The target was a sugar phosphate isomerase/epimerase from Acidobacteriota.

Target sequence: MLTRRSLLAAAAAAPLVAANRAKIRIGVMDGVVGKRSDPASVELASRAGAEGLQVTLGRQSSDGHLVLANAALQGQFLANSKQYKLPLVATYIDILHASCLKSDPQAVKWGVEGIDITRRLDAKILMLVFFGNCALTARAEMDAVVGPLKELCREAEKAHITLGFENTIPADDDLRILDQVGSPALKIWYDIGNATNQYKVDPAQEIRQLGRERICQLHFKDKGYLGEGDVNVKAALAALNDIRYEGYVTLETNAPSKDVEEDLRRNVKYLRRLL

Starting minibinder sequence: GLLIIDGDDYYYGIPDKDSPDPRRYIFYDLFLNQRLKIVTVEVEGNLIKVDFDNDGTYDKTFDKETGDEIK

Folding the sequences together gives this model.
Amino acid sequence: MLTRRSLLAAAAAAPLVAANRAKIRIGVMDGVVGKRSDPASVELASRAGAEGLQVTLGRQSSDGHLVLANAALQGQFLANSKQYKLPLVATYIDILHASCLKSDPQAVKWGVEGIDITRRLDAKILMLVFFGNCALTARAEMDAVVGPLKELCREAEKAHITLGFENTIPADDDLRILDQVGSPALKIWYDIGNATNQYKVDPAQEIRQLGRERICQLHFKDKGYLGEGDVNVKAALAALNDIRYEGYVTLETNAPSKDVEEDLRRNVKYLRRLL
Amino acid sequence: GLLIIDGDDYYYGIPDKDSPDPRRYIFYDLFLNQRLKIVTVEVEGNLIKVDFDNDGTYDKTFDKETGDEIK
Repeated sequence: MLTRRSLLAAAAAAPLVAANRAKIRIGVMDGVVGKRSDPASVELASRAGAEGLQVTLGRQSSDGHLVLANAALQGQFLANSKQYKLPLVATYIDILHASCLKSDPQAVKWGVEGIDITRRLDAKILMLVFFGNCALTARAEMDAVVGPLKELCREAEKAHITLGFENTIPADDDLRILDQVGSPALKIWYDIGNATNQYKVDPAQEIRQLGRERICQLHFKDKGYLGEGDVNVKAALAALNDIRYEGYVTLETNAPSKDVEEDLRRNVKYLRRLL
Repeated sequence: GLLIIDGDDYYYGIPDKDSPDPRRYIFYDLFLNQRLKIVTVEVEGNLIKVDFDNDGTYDKTFDKETGDEIK
């Protein structure tokens, strides 16, 4: 004879399966459409079927500010976003490839400017980068960014901006740094290509480990077209479904045929078929 | 490694360990995070001279400290 609790446990298990769906929109970086830091990228991204745009902030102009600090340029992005109904969903502070947060005090000043630009663009996330000479390859370098990240988080909290931490370190190191910084403004910008090809871990495993509350957004890429390289895109999407991710997946994809618009449309269609 | 900024593109260059020529470098595009190709590099003080197409002529020169092109 089954007990009353045994029957209730079996009935409760069935409804939880229906609640595990991700809600994903497809974004694209402005550089992927061939128009880095250029408001023309908005129309091109919309035309290719993207649902949001990540804007590259650009390098220092002659006036000592980031390219996107220009108010007229910001206005053109906002006007085009409204015209083509394409949200500006995040920014990308590419000068940090040259000005490392681990070692250069100027990097914090760039980050503070990037936060303000991100707010003025009505975007919610500023993506910080840690690659090349600026990569975090040792514990001492990971420790060195905690202070600068705390300083940026204080400014991000005031501006209601999330800082996306995009890197090439395993999730265990991400979790330690998040804990040391101790700010709700710092989250992970997870790149499935970096995980697969640079530090050689299963993105699906790390997405499940980090969870919905720690991931602010993702980059999807592969060595060629999505699904044709070493990245297990289907498994990554299954992991996002398991954690009930809601938000954008932003394409950082190649143009193997050199036809940027056609290749972007192909990658958008591939990803959309899997959603 | 070497920081190379060519227009809007950021490259990270490291010596090609598999080449007997000490001037052979592998360049990675930091935006797309992929191997660009093997190029020939001469570092001369603060100048980085790059032969992108390996035709024996240096195409561009970069400042080693900033990564910026010197025209």

All structures were computed, and the effect of each substitution was inferred from how a predictive model scored the interface, with nothing measured experimentally.

The first mutant carried F31->Q in a binder loop, where the phenylalanine had rested against target M29, G31, R36 and Y92. It was superior to the starting design by the score and became the running best. Q31 still touched R36 and Y92 and added a hydrogen bond to Y92, although binder D8 lost its backbone hydrogen bond to R36. This partly polar site may have accommodated a smaller side chain more readily than a rigid ring.

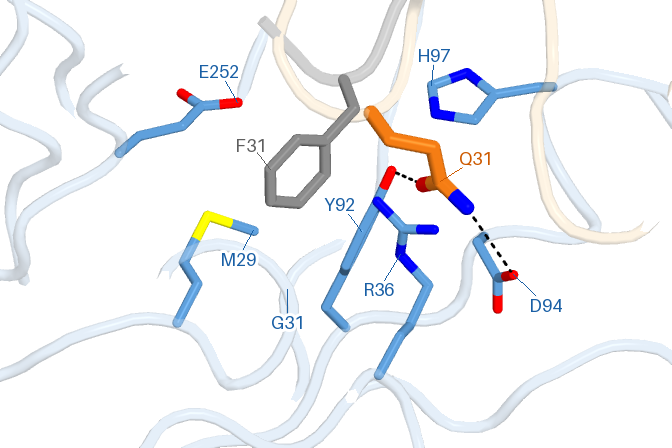
F31->Q is shown with the old side chain in gray, the new one in orange and target residues, including M29, G31, R36 and Y92, in blue. Dashes in these pictures mark polar contacts in a single prediction; some don't hold up in repeat predictions, and the text doesn't count them.

G1->S altered the binder's N-terminal residue, whose backbone had hydrogen-bonded to target N133. The substitution was predicted to impair binding severely and was not kept. The mutant could not be placed on the target with confidence. Glycine's small size or backbone freedom may have mattered, but no reliable contacts were available to support either explanation.

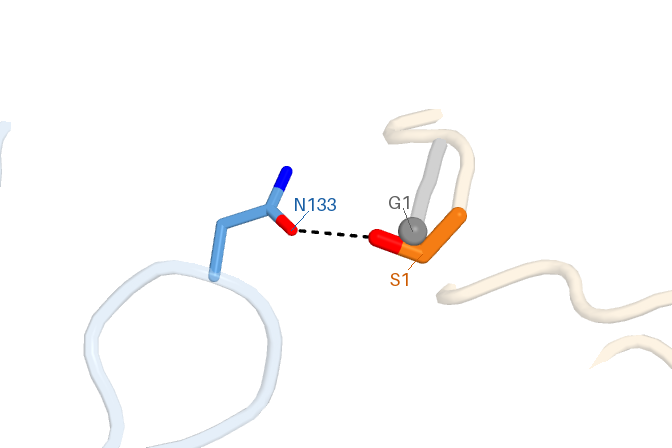
G1->S is shown beside target N133.

Q31->R replaced the binder glutamine that touched target R36 and hydrogen-bonded to Y92. By the score, this mutant was far inferior to the running best. R31 lay against target M29 and E252 instead, with a backbone hydrogen bond to K221, while binder D8 and L32 gained backbone bonds to target R36 and K221, respectively. The long, positive side chain was plausibly repelled by R36, and the added bonds apparently did not compensate for leaving the original site.

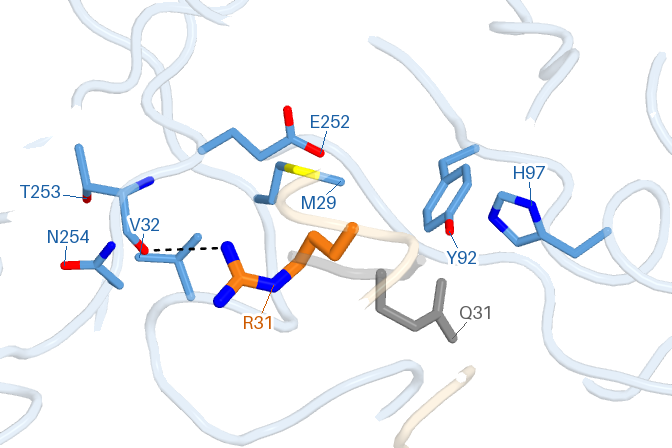
Q31->R is shown among target residues including M29, Y92 and E252.

Q31->E put an acid of similar shape in place of the same binder amide, next to target R36 and Y92. Predicted binding was essentially unchanged, and the running best retained glutamine. E31 contacted target M29, R36 and Y92 and formed a salt bridge with R36. The cost of removing water from a carboxylate may have offset the benefit of the charge pair.

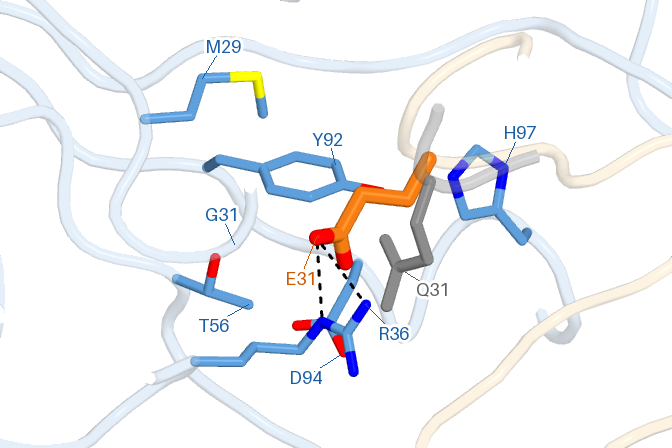
Q31->E is shown with nearby target residues, including M29, R36 and Y92.

In the binder's second strand, Y10->E replaced a tyrosine that lay against target R59, D94 and H97. A large impairment of binding was predicted, and the substitution was discarded. No reliable arrangement of the complex emerged. Although glutamate could in principle pair with R59, it removed a broad aromatic surface and may have been repelled by D94.

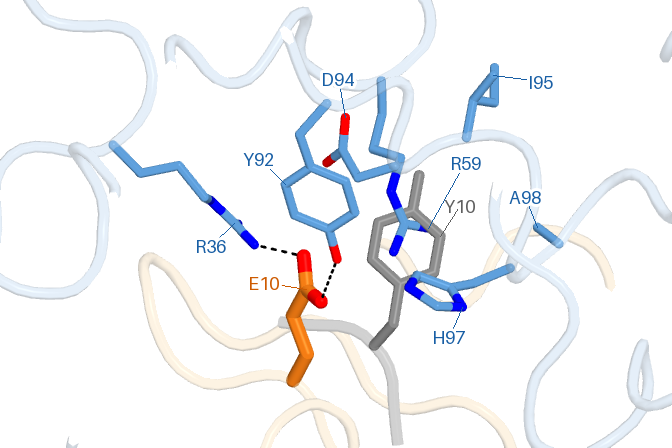
Y10->E is shown with target residues including R59, D94 and H97.

Y10->I exchanged that binder ring, the neighbor of target R59, D94 and H97, for a branched aliphatic group. The mutant scored as far inferior to the running best. Of the three partners, I10 reached only H97. Hydrophobic character alone therefore seemed insufficient, probably because the site called for the length and flat face of tyrosine.

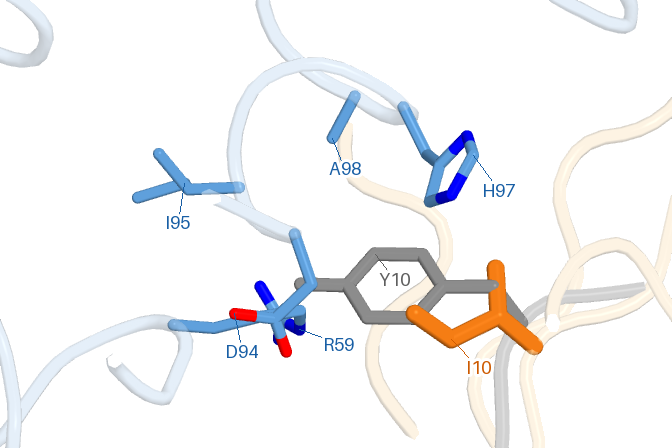
Y10->I is shown alongside target R59, D94, I95, H97 and A98.

L2->K introduced a charge into the binder's first strand, where leucine had only grazed target N133. This was predicted to impair binding greatly, so leucine stayed. K2 found no consistent partner on the target, and binder Q31 lost both its contact with target R36 and its hydrogen bond to Y92. The local contacts did not explain so large an effect; L2 may have helped to maintain the binder's own shape.

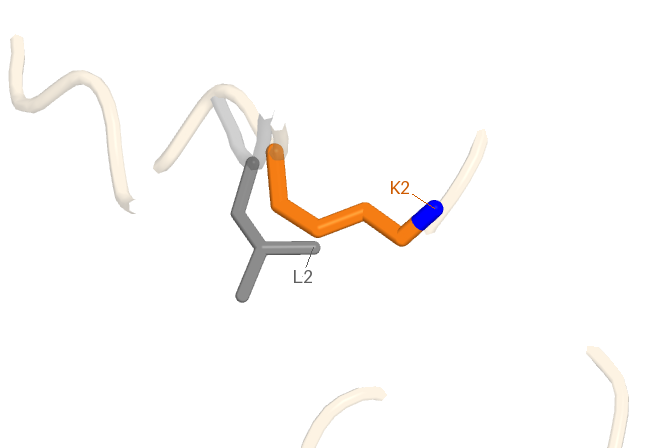
L2->K is shown with no target residue close enough to be drawn.

Y12->H changed a second-strand binder residue that had covered G132 and N133 in a target loop. The score placed the mutant far below the running best. H12 still met G132 but no longer reached N133, while binder D8 regained its backbone hydrogen bond to target R36. The smaller, more polar ring probably covered too little of the loop.

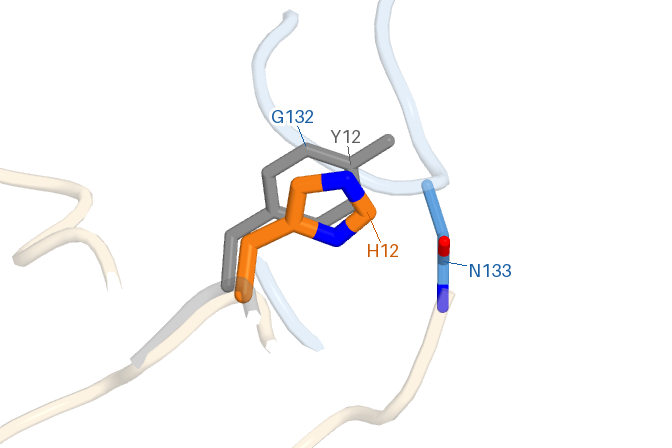
Y12->H is shown next to target G132 and N133.

L32->M was made at a binder loop position in contact with target E252. It was predicted to improve binding and was carried forward with Q31 as the running best. M32 touched target V32, E252 and T253 and made a backbone hydrogen bond to K221. The adjacent binder residue, N33, also gained contact with target F131 and a backbone bond to Q198. The longer, unbranched side chain likely fitted further along the surface and helped the neighboring backbone settle against the target.

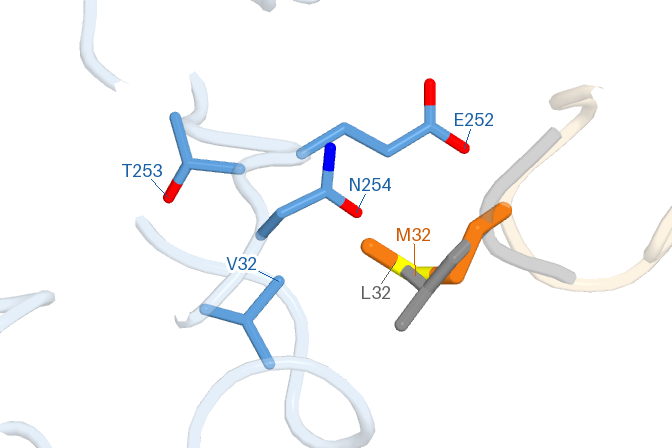
L32->M is shown with target V32, E252, T253 and N254.

L3->Q placed an amide in the binder's first strand, where leucine had leaned on target A98. The resulting design was markedly inferior by the score. Q3 hydrogen-bonded to the backbone of target H97 and N133 and lay against N133, but left A98. Binder G1 and L30 lost their backbone bonds to N133 and H97, respectively, and binder N33 lost contact with target F131. The new hydrogen bonds thus appeared to come at the expense of existing ones and of a nonpolar contact.

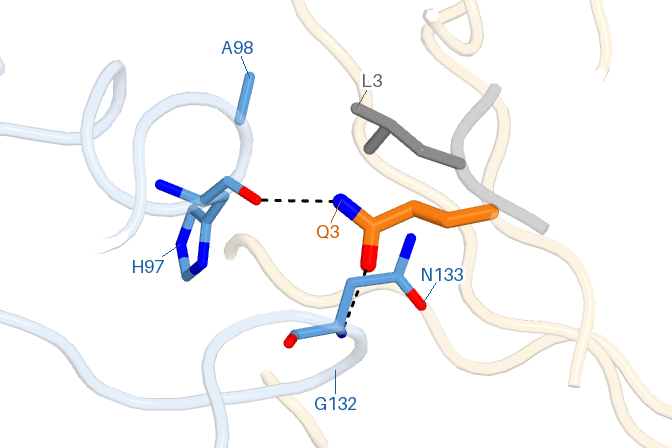
L3->Q is shown near target H97, A98, G132 and N133.

Y10->H substituted a smaller aromatic ring for the binder tyrosine adjoining target R59, D94 and H97. Binding was predicted to be strongly impaired, and the running best was unchanged. The placement of this mutant was too uncertain for contacts to be assigned. Aromatic character alone was apparently not enough, consistent with a need for tyrosine's size or its hydroxyl group.

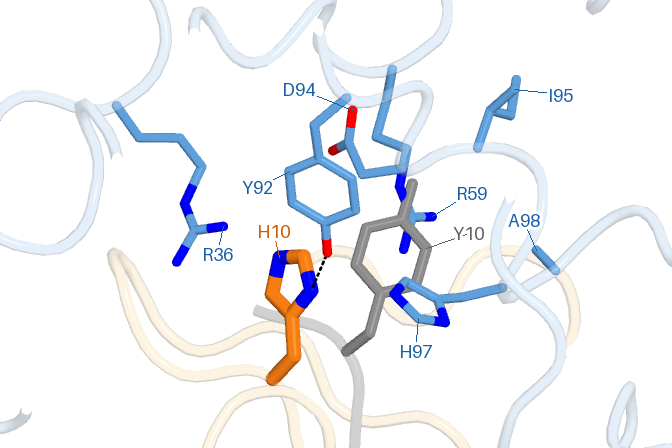
Y10->H is shown among target residues including R59, D94, I95 and H97.

I5->Y enlarged a first-strand binder residue that sat against target R59. Relative to the running best, the mutant was far inferior by the score. Y5 kept that contact, and binder D8, Y10 and N33 gained interactions with target R36, R59 and Q198, respectively. However, binder L30 lost its backbone bond to target H97, and binder Q31 lost its R36 contact and Y92 hydrogen bond. The bulky ring may have shifted the binder enough to unseat this loop.

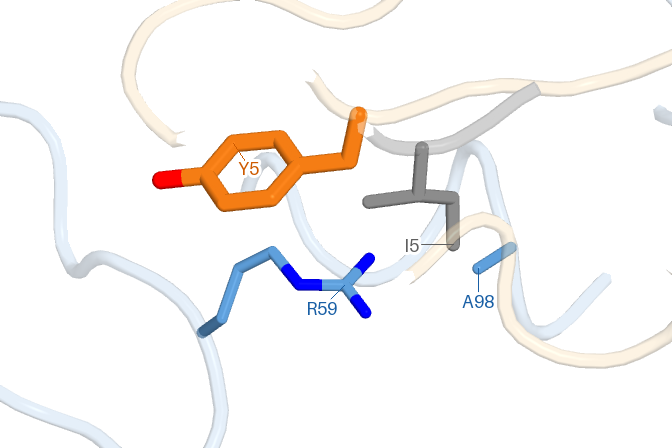
I5->Y is shown beside target R59 and A98.

Y10->K put a flexible, positive side chain where the binder tyrosine had met target R59, D94 and H97. The prediction was for a severe impairment of binding, and tyrosine was retained. The mutant had no dependable docked position. Lysine might have paired with D94, but it lacked the ring's broad surface and would have brought a like charge near R59.

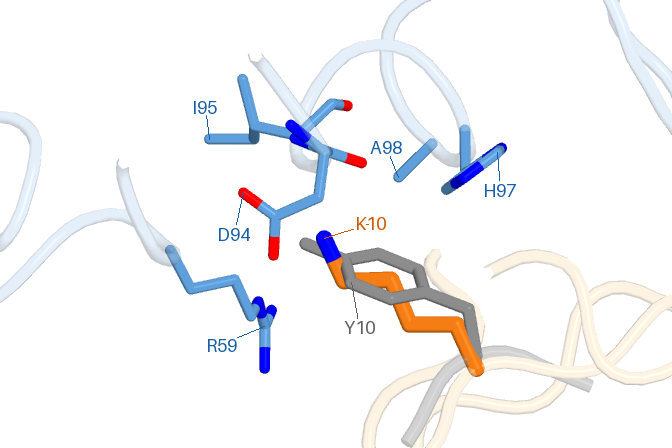
Y10->K is shown laid onto the earlier design's pose, with target R59, D94, I95, H97 and A98.

G1->Q added a long polar side chain at the binder's N-terminus, the site of a backbone hydrogen bond to target N133. This mutant was greatly inferior by the score. Q1 made only marginal contact with N133, and binder N33 lost its backbone bond to target Q198. Together with the serine result, this suggested that a side chain here hindered the close approach of the terminus to the target loop.

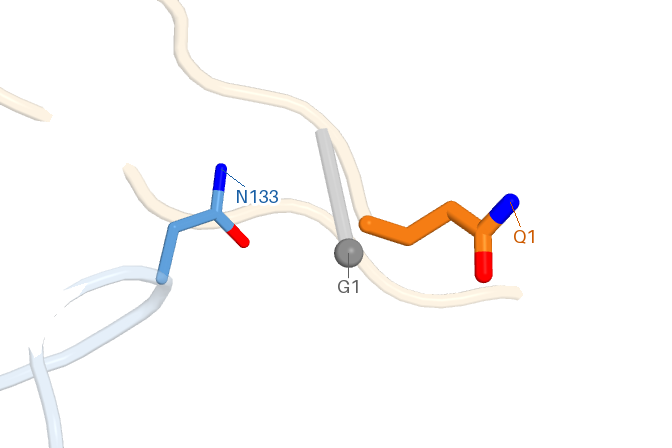
G1->Q is shown next to target N133.

In the binder's fourth strand, N33->W replaced an asparagine that touched target F131, hydrogen-bonded to N194 and Q198, and made backbone bonds to Q198 and K221. The substitution was predicted to impair binding and was not adopted. W33 rested on target N197, Q198 and K221 without those hydrogen bonds. Binder M32 gained contact with target N254, but binder L30, M32 and Q34 lost their bonds to target H97, K221 and N254, respectively. The indole's added surface probably could not replace the polar network around the compact amide.

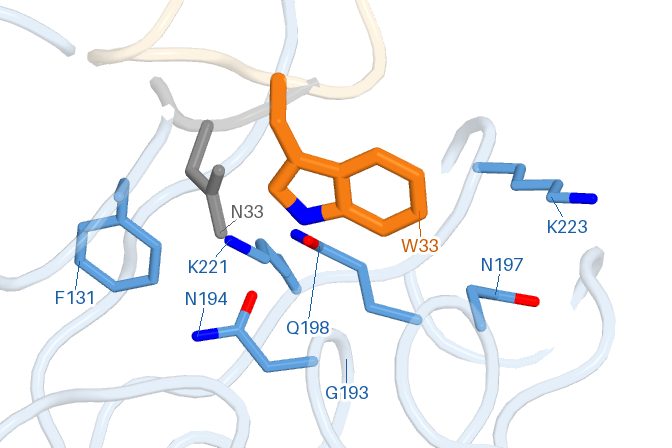
N33->W is shown with target residues including F131, N194, N197, Q198 and K221.

Q31->I removed the binder amide that, in the running best, contacted target R36 and Y92 and hydrogen-bonded to Y92 and D94. The mutant was superior by the score and became the running best. I31 remained against R36 and Y92, the backbones of binder L30 and I31 both hydrogen-bonded to Y92, and binder D8 recovered its backbone bond to R36. Side-chain hydrogen bonding thus seemed dispensable here. Moderate size may have mattered more, since glutamine and glutamate were also accommodated, whereas the larger phenylalanine and arginine fared less well.

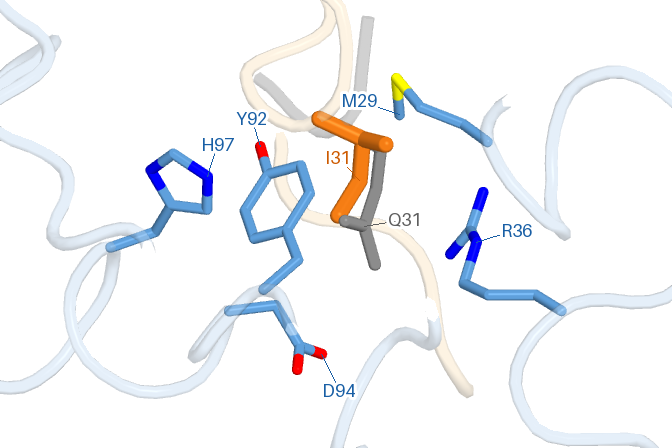
Q31->I is shown with target M29, R36, Y92, D94 and H97.

The best design overall differed from the start by F31->I and L32->M. It was far superior to the starting design by the score, and its interface was predicted with confidence.

Final minibinder sequence: GLLIIDGDDYYYGIPDKDSPDPRRYIFYDLIMNQRLKIVTVEVEGNLIKVDFDNDGTYDKTFDKETGDEIK

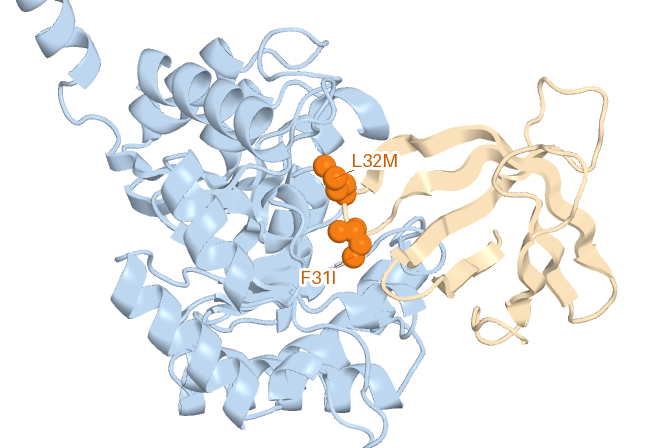
The whole final complex is shown with the target in pale blue, the binder in pale orange and the side chains introduced by F31->I and L32->M as orange spheres.

The predictions favored a binder whose residues 30 to 34 fitted closely enough to combine side-chain packing with backbone hydrogen bonds to target Y92, H97 and K221. This meant a medium-sized residue at binder position 31, best of all isoleucine, against target R36 and Y92; a flexible methionine at 32, against E252 and T253; and asparagine at 33, bonded to N194 and Q198. Elsewhere in the binder they favored glycine at 1, aliphatic residues at 2, 3 and 5, tyrosine at 10 spanning target R59 and the D94 to A98 segment, and tyrosine at 12 over target G132 and N133. Binder L30 and Q34, and the salt bridges from binder D9 and D68 to target R36 and R59, were also part of the interface but were never varied. The changes to avoid were side chains at binder position 1, lysine at 2, glutamine at 3, smaller replacements for either tyrosine, arginine at 31, and bulky rings at 5, 31 or 33, even where these offered new contacts of their own.